User: How can a nanobody grip an exposed strand edge, where backbone groups need hydrogen bonds and greasy side chains lie among charged ones? My target is a STAS domain-containing protein.

Target: MAKVVLIGEDMDAAAMARLKPLFEELAAGTDDVTLDLTGVDFVDSSGIGGLVFLYKRLRLGSRKLRLRGARGQPLQLIAHLRLSDLIEGGKA

Starting nanobody: QVQLQESGGGLVQPGGSLRLSCAASGFTFSKNMMTWVRQAPEKGLEWVSVINANIGKTTYADSVKGRFTVSRDNAKNTLYLQMNSLKPEDAAQYYCAKVDKRRPGLEHLVRGQGTQVTVSS

Model: It has to match both shape and polarity. All structures and binding changes here come from computational prediction, with nothing measured in a lab. Numbering runs sequentially along each chain, not by antibody convention. Each trial is compared with the best design so far, the parent sequence.

User: G105I: keep or toss?

Model: Keep; predicted binding improves greatly. In CDR3, Gly105 only grazes the target's Val4 and Val5, whereas Ile105 rests against its Lys3. Branched isoleucine may both cover the lysine's hydrocarbon stem and steady the loop. G105I joins the parent sequence.

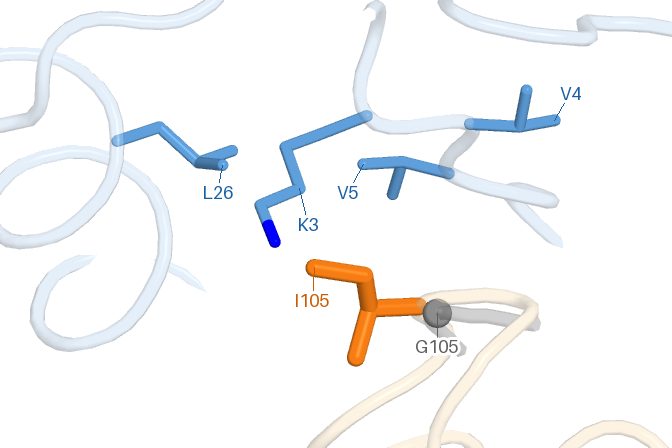
G105I, with the old side chain gray, the new one orange, and target Lys3, Val4, Val5 and Leu26 blue. These views use one predicted model apiece and draw its polar contacts as dashes; the text goes by what most predictions agree on, which may be fewer bonds.

User: Where does M33L stand relative to the parent sequence?

Model: Level in predicted binding, so Met33 stays. Either side chain at this CDR1 position lies against target Leu6 and Gly8, suggesting that similarly sized hydrophobic residues do the same job.

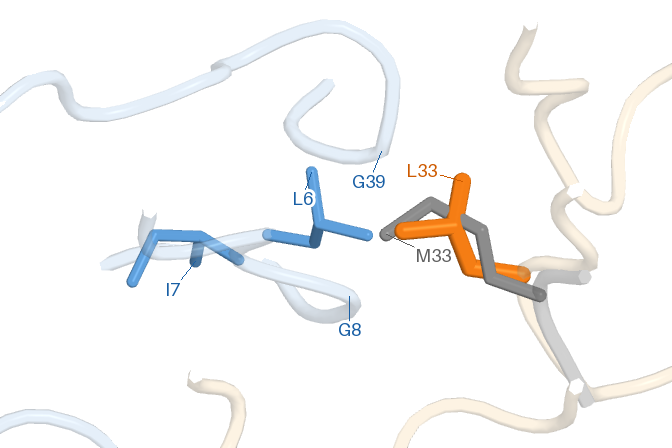
M33L beside target Leu6 and Gly8.

User: In what direction, if any, would M33P, R103K and L106T together move binding?

Model: Sharply downward, in the prediction. In the parent sequence, Met33 covers target Leu6, Arg103 forms a salt bridge with target Glu25, and Leu106 pairs backbones with target Val4 while touching Leu6. The variant cannot be placed reliably, and no single swap can be blamed.

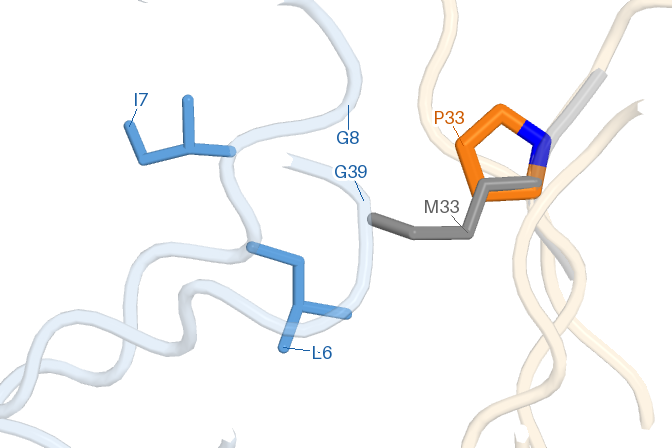
M33P laid onto the parent sequence's pose, near target Leu6 and Gly8.

User: Is P104R expected to enhance or reduce affinity?

Model: Expected to reduce it greatly. CDR3's Pro104 nestles between the target's strand (Val5, Leu6) and helix (Leu19, Leu22). Arginine keeps the backbone hydrogen bond to Leu6 and adds a salt bridge to target Glu9, but the binder shifts. This greasy hollow probably suits a compact ring better.

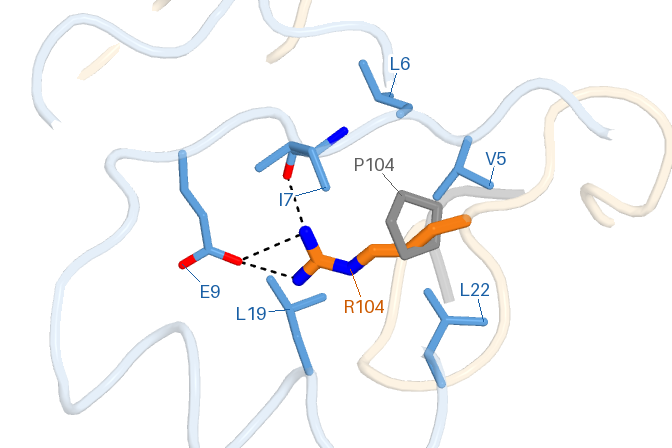
P104R among target Leu6, Glu9, Leu19 and Leu22.

User: Is the V99W version a better binder?

Model: No, it is predicted to be poorer. CDR3's Val99 touches target Leu6. Tryptophan also reaches target Ile7 and Gly8, but the binder's Met33 and Thr35 lose hold of Leu6, so the bulky ring may crowd out its neighbors.

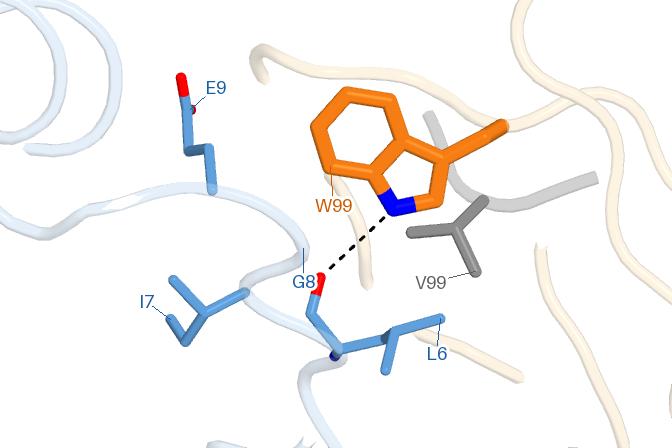
V99W beside target Leu6, Ile7 and Gly8.

User: M33E, T59S and R103I together: keep or toss?

Model: Toss; predicted binding worsens greatly. The swaps put a charge where Met33 meets target Leu6, trim CDR2's Thr59 beside target Thr38 and Gly69, and remove the charge facing target Glu25. No dependable pose emerges, and their effects cannot be separated.

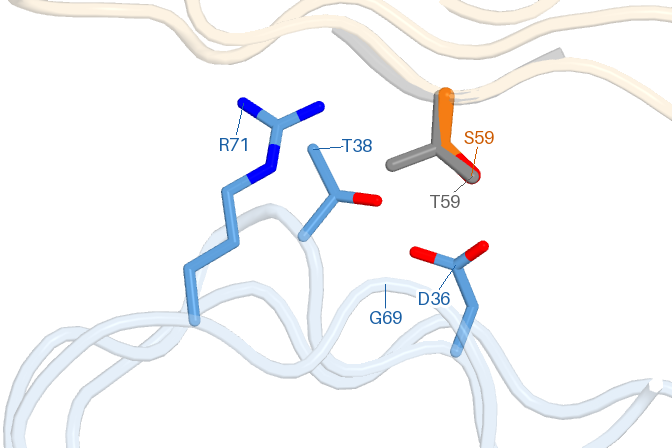
T59S near target Thr38, Gly69 and Arg71.

User: Where does a variant with R103N, I105T and L106A stand?

Model: Far behind the parent sequence in predicted binding. The binder's Ile105 and Leu106 lie along target Lys3, Val4 and Leu6, so shrinking both may strip hydrophobic cover from that strand. This is tentative, since Arg103 changes too and the variant's placement is uncertain.

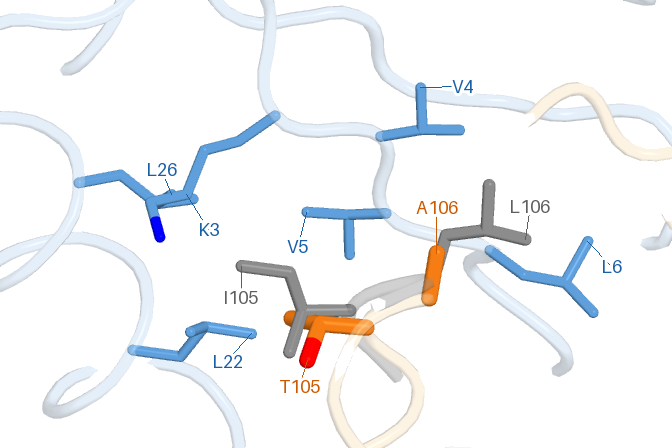
I105T and L106A beside target Lys3, Val4, Val5 and Leu6.

User: Which way, if any, would I105N move binding?

Model: Downward, as modelled. Asparagine gives up the packing against target Lys3 and only brushes the target's Val4, Leu22 and Leu26. Like glycine, it seems to lack the nonpolar bulk this position favors.

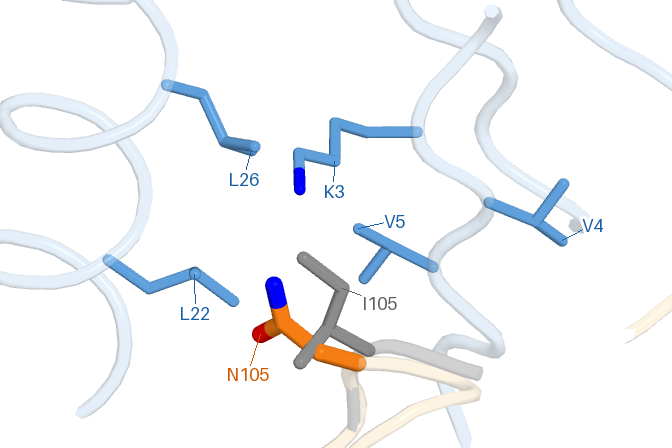
I105N near target Lys3, Val4, Leu22 and Leu26.

User: Should T59Y enhance or reduce affinity?

Model: A large reduction is expected. The binder's Thr59 hydrogen-bonds to target Thr38 and Arg71. Tyrosine trades those bonds for one to target Asp41, while framework Trp47 leaves target Arg68. Its hydroxyl probably sits too far out to replace threonine's.

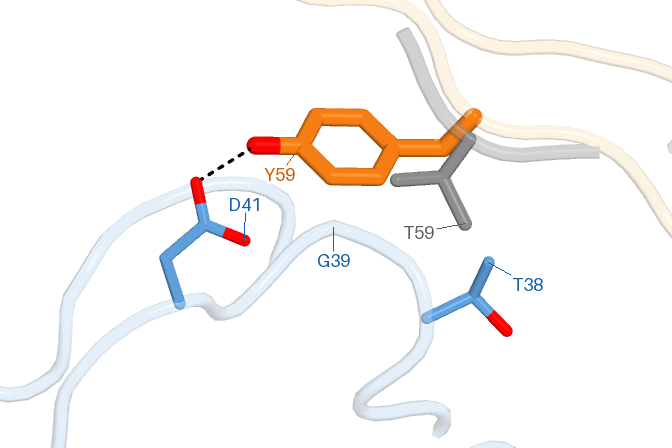
T59Y near target Thr38, Gly39 and Asp41, with the old binder laid onto the new pose.

User: Does combining T59Y, P104R and E107D make a better binder?

Model: No, a far poorer one is predicted. Tyr59 lacks threonine's hydrogen bonds, Arg104 reaches target Glu9, and Asp107 loses glutamate's salt bridge to target Lys3 as the binder moves. The first two swaps each hurt alone, so this says little about E107D.

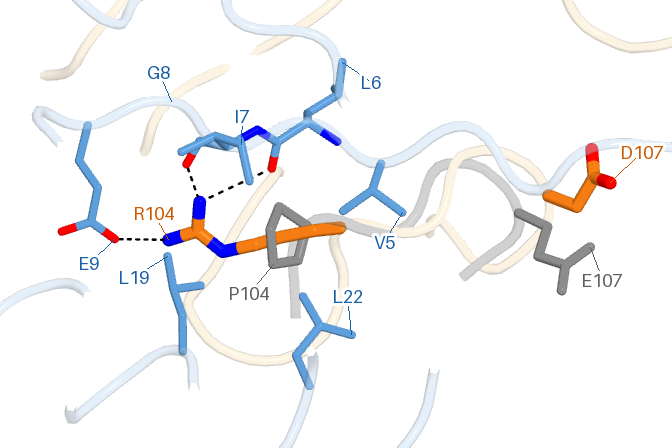
P104R and E107D, with target Leu6, Glu9, Leu19 and Leu22.

User: I55A: keep or toss?

Model: Keep; predicted binding improves. Neither residue at this CDR2 position touches the target consistently. Elsewhere, the binder's Trp47 meets target Leu6 and its Glu107 eases off target Lys3, but the contacts do not explain the gain. I55A enters the parent sequence.

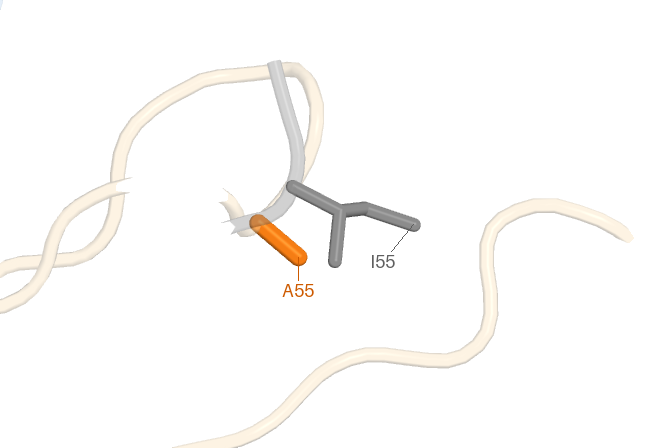
I55A, with no target residue close enough to draw.

User: Where do M33L, E107D and L109A together leave the binder?

Model: Ahead in predicted binding, so all three carry forward. Leu33 preserves the contacts with target Leu6 and Gly8. In CDR3, Asp107 forms a salt bridge with target Lys3, which Glu107 now scarcely reaches, and Ala109 drops a faint contact with target Leu6. The charge pair may help, but no swap can take individual credit.

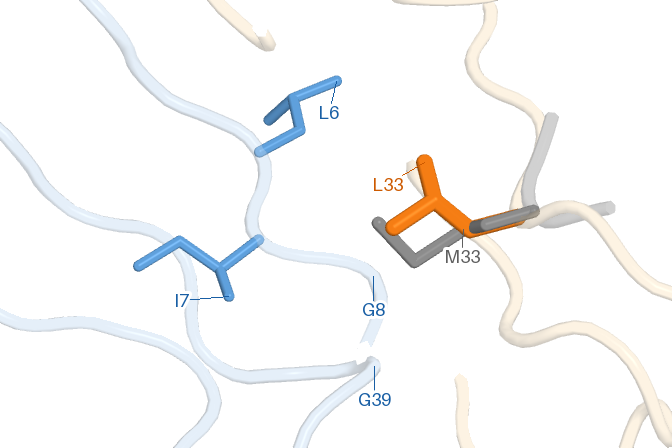
M33L near target Leu6, Ile7, Gly8 and Gly39.

User: In what direction, if any, would P104S move binding?

Model: Steeply downward, by prediction. Serine keeps the backbone pairing with target Leu6 and adds a hydrogen bond there, but loses proline's packing against target Val5, Leu19 and Leu22. A small polar group apparently leaves the hollow underfilled.

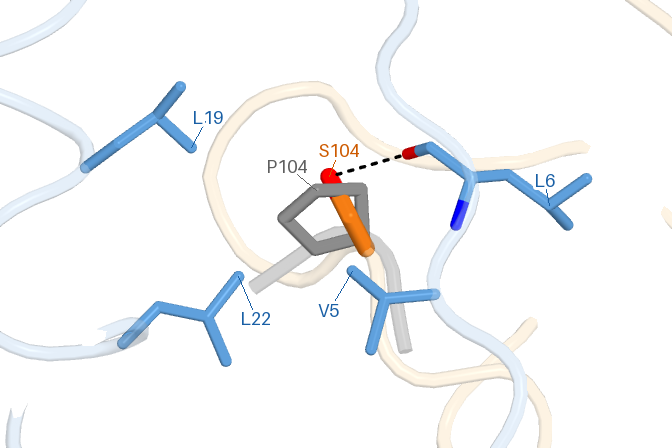
P104S among target Val5, Leu6, Leu19 and Leu22.

User: On the current parent sequence, is P104R enhancing or reducing?

Model: Expected to be strongly reducing again. Arginine pairs with target Glu9 but loses proline's contact with target Val5 and nears the target's like-charged Arg18. The binder's Leu33 also loses its packing, which again suggests a poor fit.

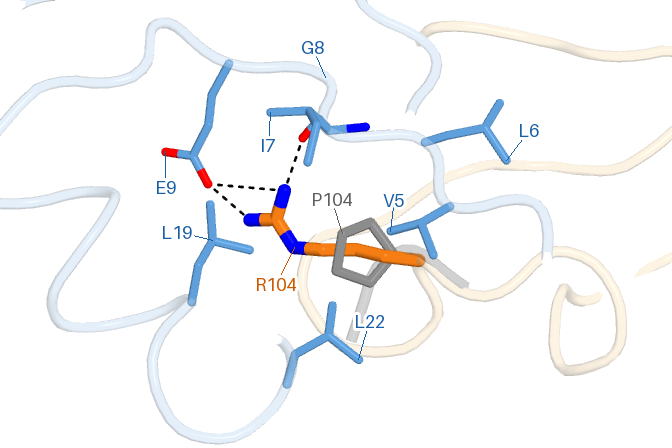
P104R near target Val5, Glu9, Leu19 and Leu22.

User: Is the L33A version a better binder?

Model: No, its computed binding is much poorer. Leu33 covers target Leu6 and Gly8, whereas alanine makes no lasting contact. It is probably too short to span the gap that leucine and methionine fill.

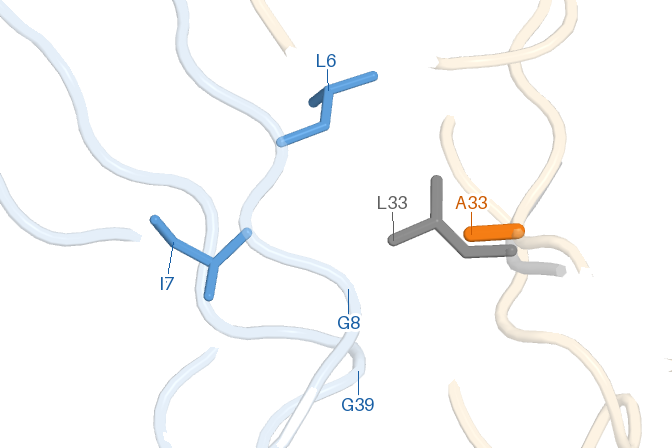
L33A beside target Leu6 and Gly8.

User: R103S: keep or toss?

Model: Either; predicted binding is about the same, so Arg103 stays. Serine loses this CDR3 position's salt bridge to target Glu25 and just skims target Leu22. The bridge seems to add little, perhaps because water competes for both charges.

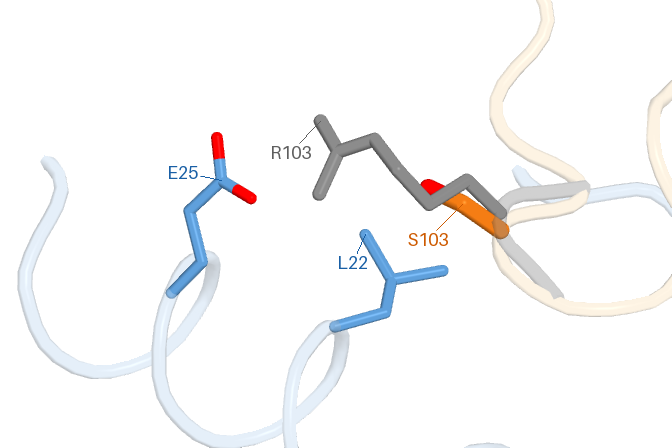
R103S near target Leu22 and Glu25.

User: Which design ranks highest, and what does this target want?

Model: The design carrying M33L, I55A, G105I, E107D and L109A, which has a confidently modelled interface and is predicted to bind far better than the start.

Final sequence: QVQLQESGGGLVQPGGSLRLSCAASGFTFSKNLMTWVRQAPEKGLEWVSVINANAGKTTYADSVKGRFTVSRDNAKNTLYLQMNSLKPEDAAQYYCAKVDKRRPILDHAVRGQGTQVTVSS

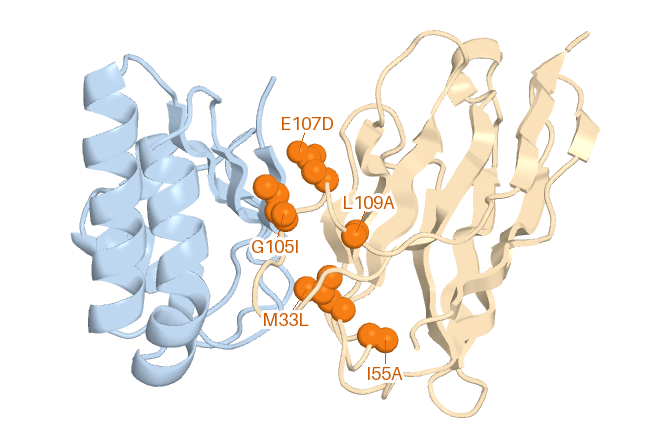
The whole final complex, target pale blue and binder pale orange, with side chains that differ from the start as orange spheres.

The predictions favor a CDR3 that pairs backbones with the target's Val4 and Leu6 and covers the surrounding nonpolar surface: proline at 104 between strand and helix, isoleucine at 105 against target Lys3, and probably leucine at 106 and an acidic residue at 107. Around target Leu6, they favor leucine or methionine at binder position 33 and a modest side chain such as valine at 99. At 59, short, polar threonine suits target Thr38 and Arg71.

They disfavor the large aromatics tried at 59 and 99, alanine at 33, serine or arginine at 104, and glycine or asparagine at 105. Extra polar contacts are not predicted to make up for lost fit.